# Fitting a minibinder to a CGNR zinc finger protein

A proline stands at one end of a helical face rich in alanines, offering its rigid, nonpolar ring to a binding partner. That face and the loops beside it form the site explored here, on a zinc finger CGNR domain-containing protein from Ferrovibrio.

Target sequence: MGEALRIVSTGLHGGHPALDFVNTLDWRDRPAAEGGPDEMLVSYAALLACWRRLDIIGAAAQAGLERAAVRQPAQAAVVLAEAIDLREALHRLAQAARQGKAAKPADLDVLNRCLLRYPEGRVIAAVNGARLGWKAHGDGLELGSPLGAMARLGAELLVSAEPASIRCCAGPGCGWLFHDTSPNKRRRWCSMESCGNRAKARRHYQKHKN

Starting minibinder, 77 residues: MSFRESLGEKFKKPLDDPDEVYKALEKVLEKHGVKVSEEKLKFAVEIALALYKRLKGQSPKIIRRARVGTLASYLQQ

Structure prediction before any mutation:
């Protein structure tokens, strides 16, 4: 119960769903002596709540996957682990991209395995009489199926974004990534309401110490 | 100490032996008066081992938090 509240109430400041997913490890750069990072993906239910909030899945899909997880708890746990692997691979790939460094093959393997293992299923169906349209294949949904969409969004960001537009929050201990599409690409913090105000308050205090 | 915090204490060290996981969960369940069938406890052990095996390349804190959160959710429902 409490873990689901964190994942639905934390601000979405990544500017892209793939970075919002990466940011589900909070305080990435916080030293271990100060408590270290805080994991929000603490259960399969928390993972589904995250994907629901990011519009990766709808309410009906969330409910169905929750029921399936009750029937297959070990498999749901495996999918949670796969999601954490994908998140960390996406984080390392985004950091490499913004730093002008080569992507590590192992990280690409994680991303590509998700893309290949969980292809986004769509089928052609009749709609409105004689017309054809695409429909989601709802009755074939696996516990891990949303990983395909998550991996695609990550791959699309990494392929299309200019390295300078992927930024790391300047807030001490934060380590969140965001997609800065502002005109100057000079945004320093994931959110003014949190890390920006904390940094400005700290700077103001330091100037008035004397 | 909450149920989740008690699980966290047990999983501070990697527990990758089925018997050690079983005993750790049993102690936490007894301490907090949570009653589960033996079959549910067996599945909980399976869940904990599956997470550990899959997450071995992640940091210890990520592994512990995922194991504790998943087990707490499973055992209290």
């Amino acid at each position: 119960m409490g873990e689901a509240l964190r994942i639905v109430s934390t601000g979405l400041h990544g500017g892209h769903p793939a970075l919002d997913f990466v940011n589900t490890l909070d305080w990435r750069d916080r030293p271990a002596a100060e408590g270290g990072p805080d994991e929000m993906l603490v259960s399969y239910a928390a993972l589904l709540a995250c994907w629901r909030r990011l519009d990766i899945i709808g309410a009906a899909a969330q409910a169905g996957l929750e029921r399936a997880a009750v029937r297959q708890p070990a498999q749901a746990a495996v999918v949670l682990a796969e999601a954490i692997d994908l998140r960390e691979a996406l984080h390392r790939l985004a950091q490499a991209a913004r730093q002008g460094k080569a992507a590590k093959p192992a990280d690409l393997d994680v991303l590509n395995r998700c893309l290949l293992r969980y292809p986004e299923g769509r089928v052609i169906a009749a709609v409105n009489g004689a017309r054809l349209g695409w429909k989601a294949h709802g009755d074939g949904l696996e516990l891990g199926s949303p990983l395909g969409a998550m991996a695609r969004l990550g791959a699309e960001l990494l392929v299309s974004a200019e390295p300078a537009s992927i930024r790391c929050c300047a807030g001490p201990g934060c380590g969140w990534l965001f997609h800065d599409t502002s005109p100057n690409k000079r945004r320093r913090w994931c959110s003014m309401e949190s890390c920006g105000n904390r940094a400005k308050a700290r700077r103001h205090y330091q100037k008035h110490k004397n | 100490m909450s149920f989740r915090e008690s699980l966290g204490e047990k999983f501070k060290k990697p527990l990758d032996d089925p018997d050690e996981v079983y005993k750790a969960l049993e102690k936490v369940l007894e301490k907090h008066g949570v009653k589960v069938s033996e079959e549910k406890l067996k599945f909980a052990v399976e869940i904990a081992l599956a997470l550990y095996k899959r997450l071995k390349g992640q940091s210890p804190k990520i592994i512990r938090r995922a194991r504790v959160g998943t087990l707490a959710s499973y055992l209290q429902q």

The proline is target P73. Binder helix 3 follows the target helix from there toward I84, while binder helix 4 reaches the target loop from G35 to V42. All structures and effects come from modelling the complexes and comparing their interfaces, and none is measured. Every mutation is in the binder, and each variant is built on and compared with the current lead, the best design so far.

## The target helix and its neighboring loop

Binder Q58, in a loop, rests against target I84 and E88 and hydrogen bonds to D85. Could Q58I cost the binder some of its predicted grip?

Prediction: Yes, the grip loosens. No reliable pose emerges, so the new contacts are unknown. A branched, nonpolar side chain may be ill suited to a loop beside two acidic residues.

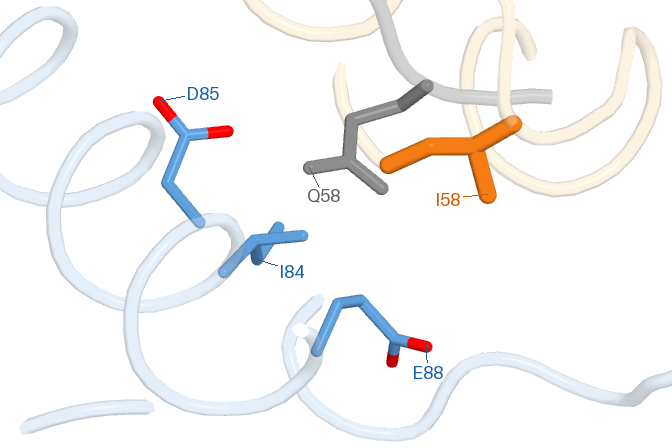
Q58I near target I84, D85 and E88, with the old side chain gray, the new one orange and target residues blue. These views use one predicted model apiece and draw its polar contacts as dashes; some don't hold up in repeat predictions, and the text doesn't count them.

Binder F43, on helix 3, has no consistent contact with the target. Does F43E give better predicted affinity than the current lead has?

Prediction: Yes, far better, and this variant becomes the current lead. E43 lies against target P73. No salt bridge appears, so the gain may reflect a flexible, polar side chain fitting this edge better than a bulky ring.

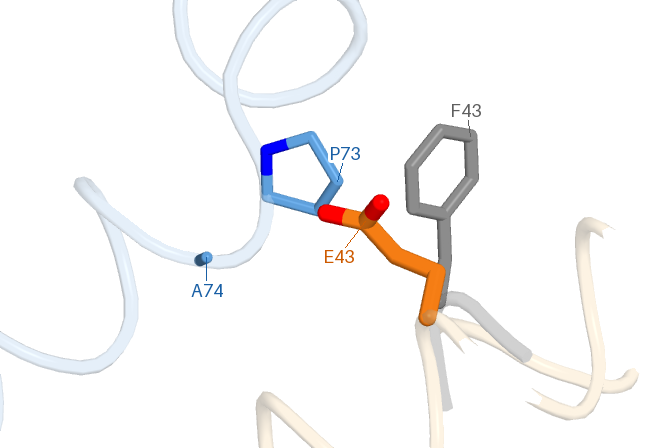
F43E beside target P73 and A74.

On binder helix 4, K61 hydrogen bonds to the backbone of target G35 and P37 and leans on P37, while R65 touches target E39 and V42. Would K61Q with R65Y make binding worse or better?

Prediction: Worse. Q61 keeps the lysine's contacts, Y65 retains target E39 but loses V42, and binder I62 gains target E88. Removing two positive charges near an acidic loop may be the cost, though neither mutation is tested alone.

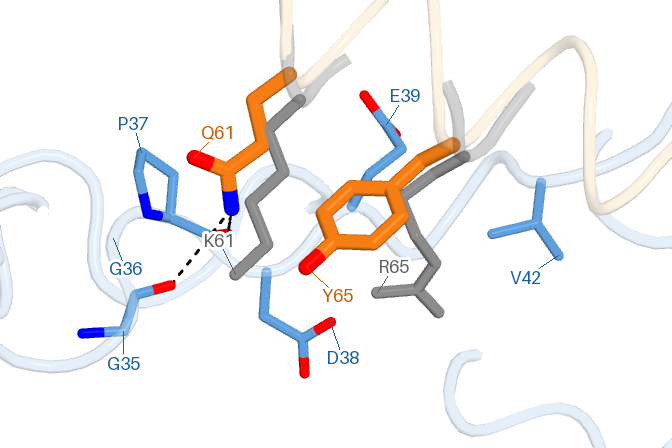
K61Q and R65Y with target G35 through E39 and V42.

Binder L51, on helix 3, sits against target A77, and binder K61 holds the target backbone at G35 and P37. How does predicted affinity change with L51I and K61R?

Prediction: It falls steeply. Both new residues keep the old partners, but binder R54 comes close to the like charge of target R113, and binder Q58 loses target I84. The altered shapes may shift the binder, with either mutation responsible.

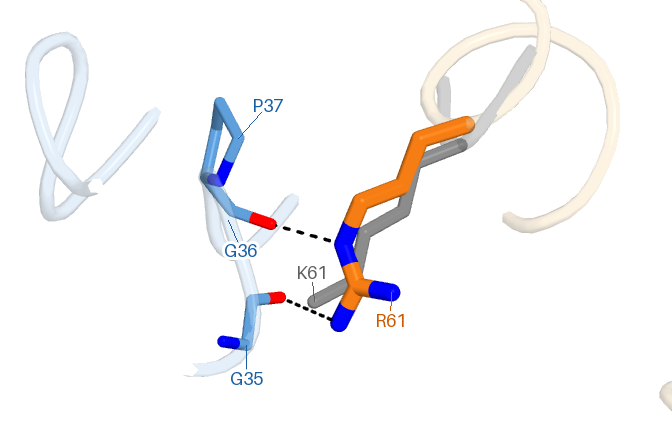
K61R beside target G35, G36 and P37.

Binder E43 touches target P73, while binder R54, also on helix 3, lies over target A81 and E82 and forms a salt bridge with D85. Is E43Y with R54Q harmful or helpful to the complex?

Prediction: Very harmful. Y43 keeps target P73 and adds both packing and a backbone hydrogen bond at A74. Q54 keeps target A81, loses E82 and trades the salt bridge for a hydrogen bond. Restoring an aromatic ring at binder position 43 is a plausible cause, but R54Q may contribute.

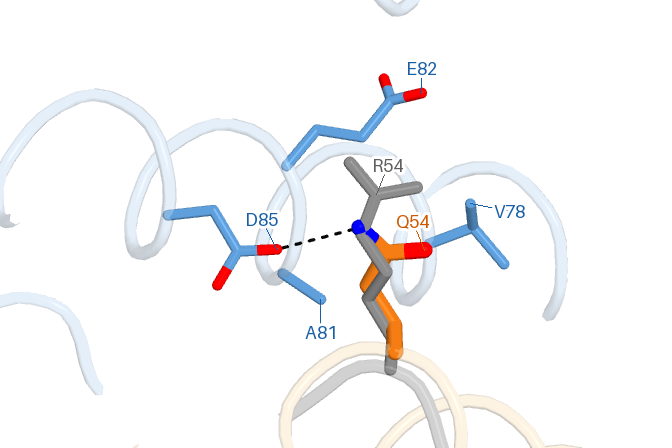
R54Q with target V78, A81, E82 and D85.

## Binder helix 4 and the loop leading into it

Binder G69, on helix 4, only grazes target V42 and S43. Could you say whether G69F is likely to hurt the interaction?

Prediction: Yes, it likely hurts badly. The variant cannot be placed on the target with confidence. Glycine probably lets the helix approach the loop closely, leaving no room for a ring.

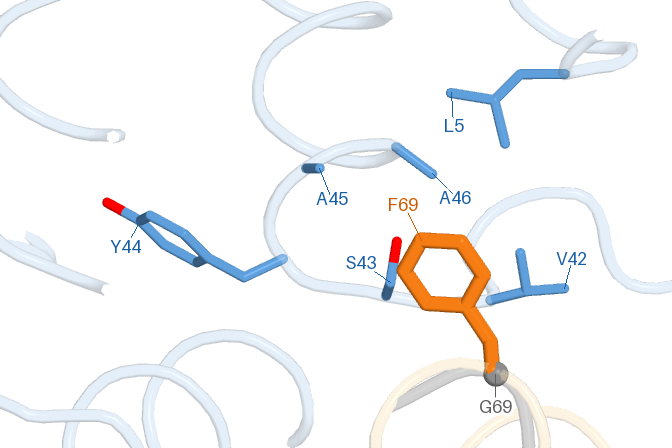
G69F laid onto the earlier design's pose, near target L5 and V42 through A46.

Binder A66, on helix 4, is just within reach of target L41, V42, L80 and I84. Could A66V loosen the predicted grip?

Prediction: No, the grip tightens, and A66V joins F43E in the current lead. V66 nestles against target E39, L80 and I84, and binder T70 gains a hydrogen bond to the backbone of target V42. Binder R54 and I62 lose their contacts with target E82 and I84, respectively. Valine's two extra carbons seem to fill a mostly nonpolar gap.

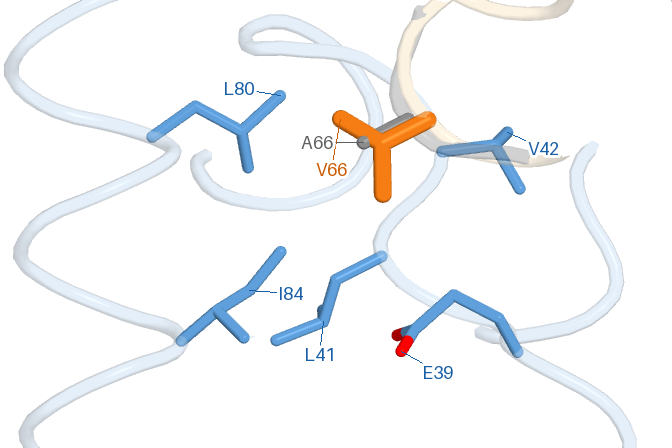
A66V among target E39, L41, V42, L80 and I84.

In the current lead, binder R65 forms a salt bridge with target D38 and touches E39. Does R65A improve predicted affinity?

Prediction: No, affinity is about equal, and the lead keeps arginine. A65 still touches target E39 but has no charge to offer D38. The salt bridge apparently adds little, perhaps because water competes for both partners.

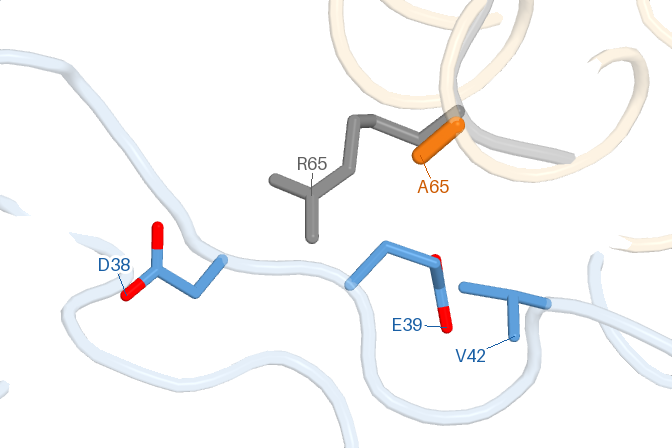
R65A beside target D38, E39 and V42.

Binder Q58 now meets target I84 and hydrogen bonds to D85. Would Q58N make the binder worse or better at holding the target?

Prediction: Neither, and the lead is unchanged. The shorter N58 scarcely reaches target I84, D85 and E88. Set beside Q58I, this suggests that a polar, loop-friendly residue matters more here than any one contact.

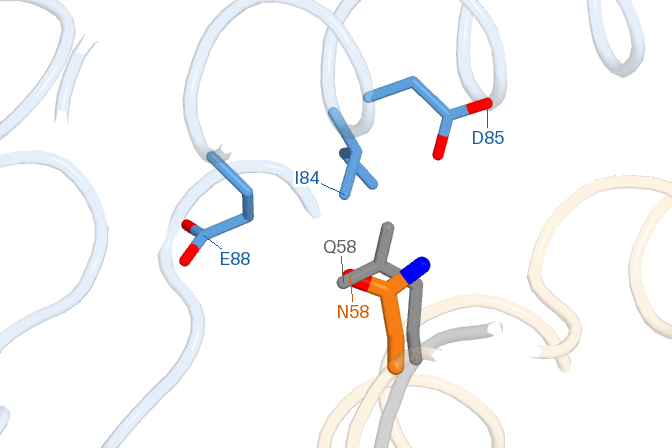
Q58N near target I84, D85 and E88.

## The target's N-terminus and helical face

Binder R4, on helix 1, makes a salt bridge with target E3, and binder R54 now lies against target V78 and A81. What happens to predicted affinity with R4H and R54H?

Prediction: It rises, and both mutations enter the current lead. H4 touches target E3 and hydrogen bonds to it, while H54 keeps only target V78. Compact, mostly neutral histidines may settle more easily than long arginines, but the contacts do not explain the gain or show which mutation supplies it.

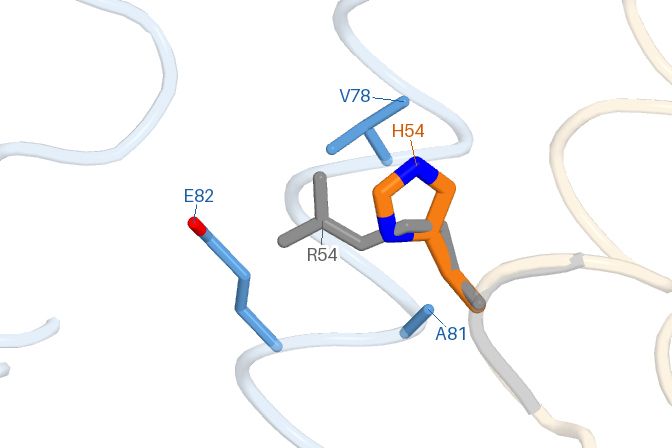
R54H with target V78, A81 and E82.

Binder Q76, near the end of helix 4, makes no lasting target contact. Does Q76N harm or help the complex?

Prediction: It is roughly neutral and is not carried forward. N76 also stays clear of the target, as might be expected when one amide replaces another outside the interface.

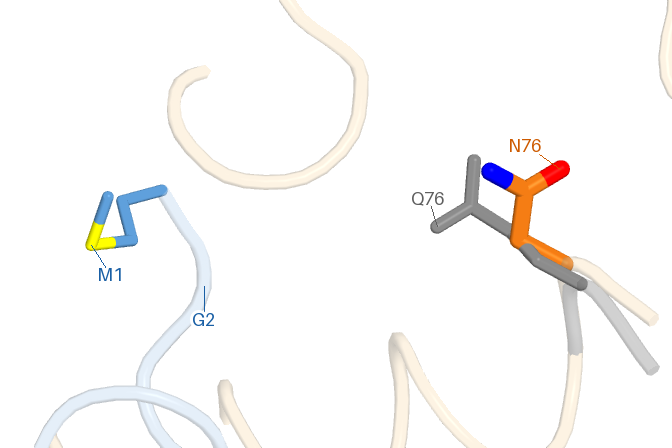
Q76N with target M1 and G2.

On binder helix 3, I47 covers target P73 and A74, and L51 covers target A77. Are I47L and L51F together likely to hurt the interaction?

Prediction: Yes, severely, and no dependable pose remains. Proline and alanines let helices pack closely, so a larger or differently branched side chain may push them apart. The two effects cannot be separated.

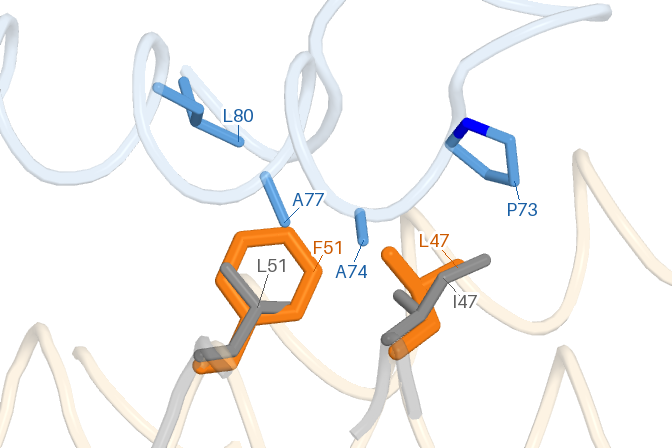
I47L and L51F with target P73, A74, A77 and L80.

Binder L51 rests on target A77, and binder R65 now forms its salt bridge with target E3. Could L51I with R65H cost some predicted grip?

Prediction: Yes, a great deal. I51 stays on target A77, and H65 touches target E39 without a salt bridge. Binder H54, Q58 and K61 even gain contacts with target A81, E88 and G36, respectively, so the contacts alone explain little. Both variants carrying L51I fare far worse, which suggests, without isolating it, that branching next to the backbone fits poorly here.

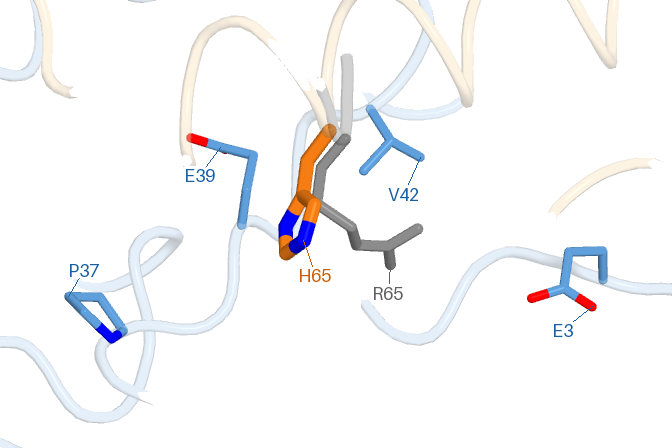
R65H with target E3, P37, E39 and V42.

Binder H4 and R65 both engage target E3, by hydrogen bond and salt bridge respectively. Does H4E with R65K give better predicted affinity than the current lead has?

Prediction: No, about equal affinity, so neither is kept. E4 loses steady contact, plausibly repelled by target E3, while K65 forms a salt bridge with target D38 and touches E39 and V42. The effects may be small or may cancel.

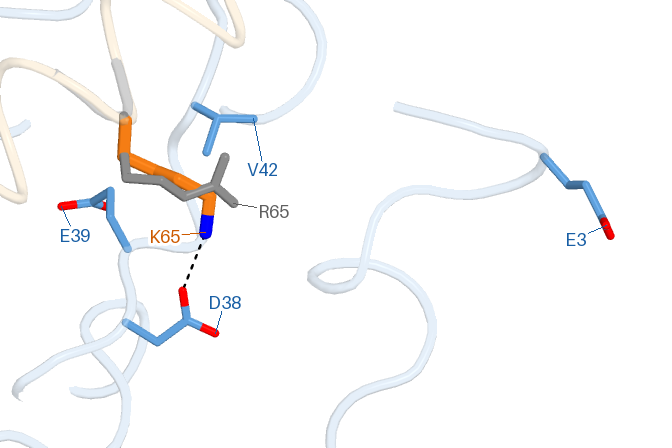
R65K with target E3, D38, E39 and V42.

## Side chains along binder helices 3 and 4

Binder Y74, on helix 4, leans against target P73. Hypothetically, would Y74R make binding worse or better?

Prediction: Far worse. The binder adopts a different pose, where R74 forms a salt bridge with target D26 and lies against W27 and W176. The tyrosine ring probably helps hold the original arrangement by covering the proline.

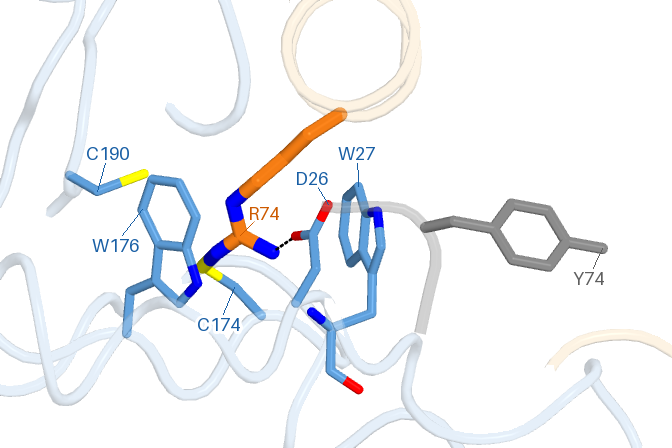
Y74R with target D26, W27, C174, W176 and C190, the old binder laid onto the new pose.

Binder I62, on helix 4, contacts target L25. How does predicted affinity respond to I62F?

Prediction: It drops sharply, and the binder's placement becomes uncertain. Both side chains are nonpolar, so the ring's size and flat shape are the likely trouble.

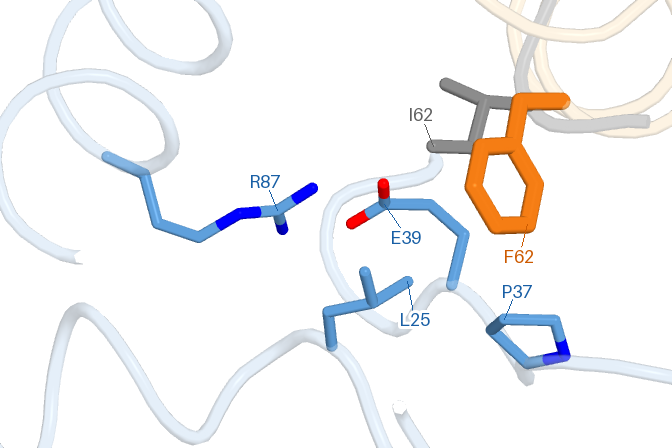
I62F among target L25, P37, E39 and R87.

Binder L55, on helix 3, fits against target A81 and I84. Is L55D harmful or helpful?

Prediction: Very harmful. D55 makes no steady contact, and binder Q58 lets go of target I84 and D85. Binder H54 gains target A81 and D85, and binder K61 escapes the like charge of target R30, but these changes do not compensate. A short, charged side chain presumably cannot replace leucine on this nonpolar patch.

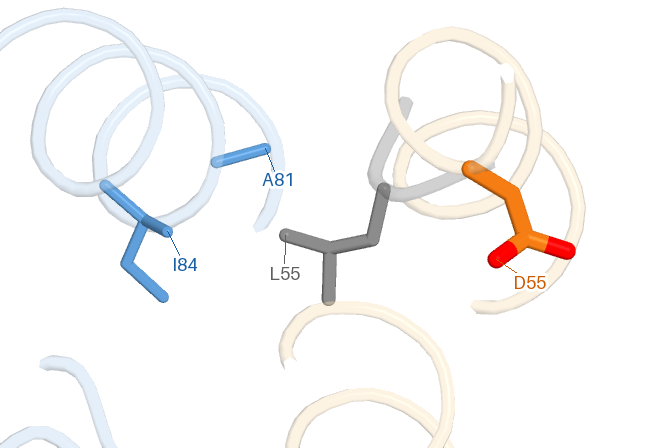
L55D beside target A81 and I84.

Binder E46, on helix 3, has no regular partner on the target. Could you tell me whether E46N is likely to hurt the interaction?

Prediction: No, it probably stays the same, and the lead stands. N46 finds no partner either, so the charge here appears dispensable.

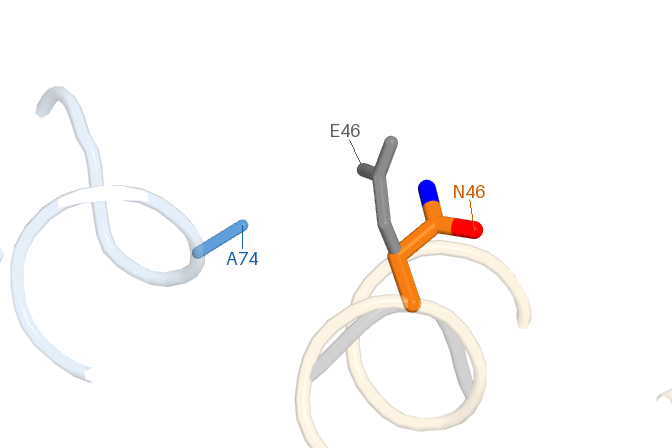
E46N near target A74.

## The whole interface

The best design carries R4H, F43E, R54H and A66V, and is predicted to bind far better than the start.

Its sequence: MSFHESLGEKFKKPLDDPDEVYKALEKVLEKHGVKVSEEKLKEAVEIALALYKHLKGQSPKIIRRVRVGTLASYLQQ

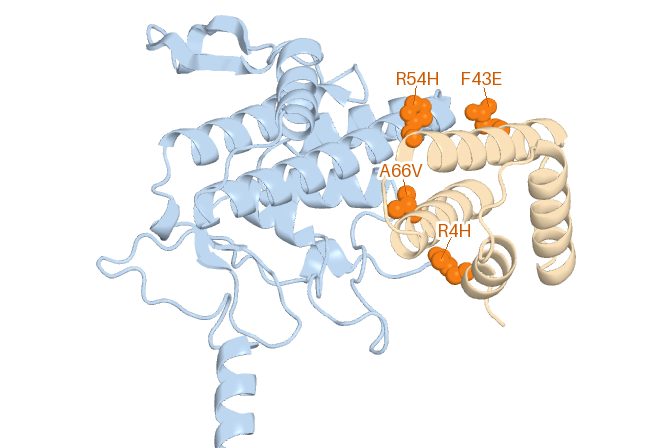
The final complex, with the target pale blue, the binder pale orange and side chains that differ from the start as orange spheres.

The predictions favor a closely fitted nonpolar core. Binder I47, L51 and L55 track the target helix from P73 to I84, binder Y74 covers target P73, and binder I62 meets target L25. Valine is preferred to alanine at binder position 66, against target L80 and I84. Binder K61 and T70 hydrogen bond to the target loop's backbone, with glycine kept at binder position 69.

Around that core, the predictions favor polar binder residues: glutamate over an aromatic at 43, an amide at 58, and histidines at 4 and 54, judged as a pair. Binder positions 46 and 76 accept asparagine, and 65 can give up its salt bridge. The predictions argue against phenylalanine at 62 or 69, aspartate at 55 and arginine at 74, and, on the evidence of paired mutations, against reshaping I47 and L51.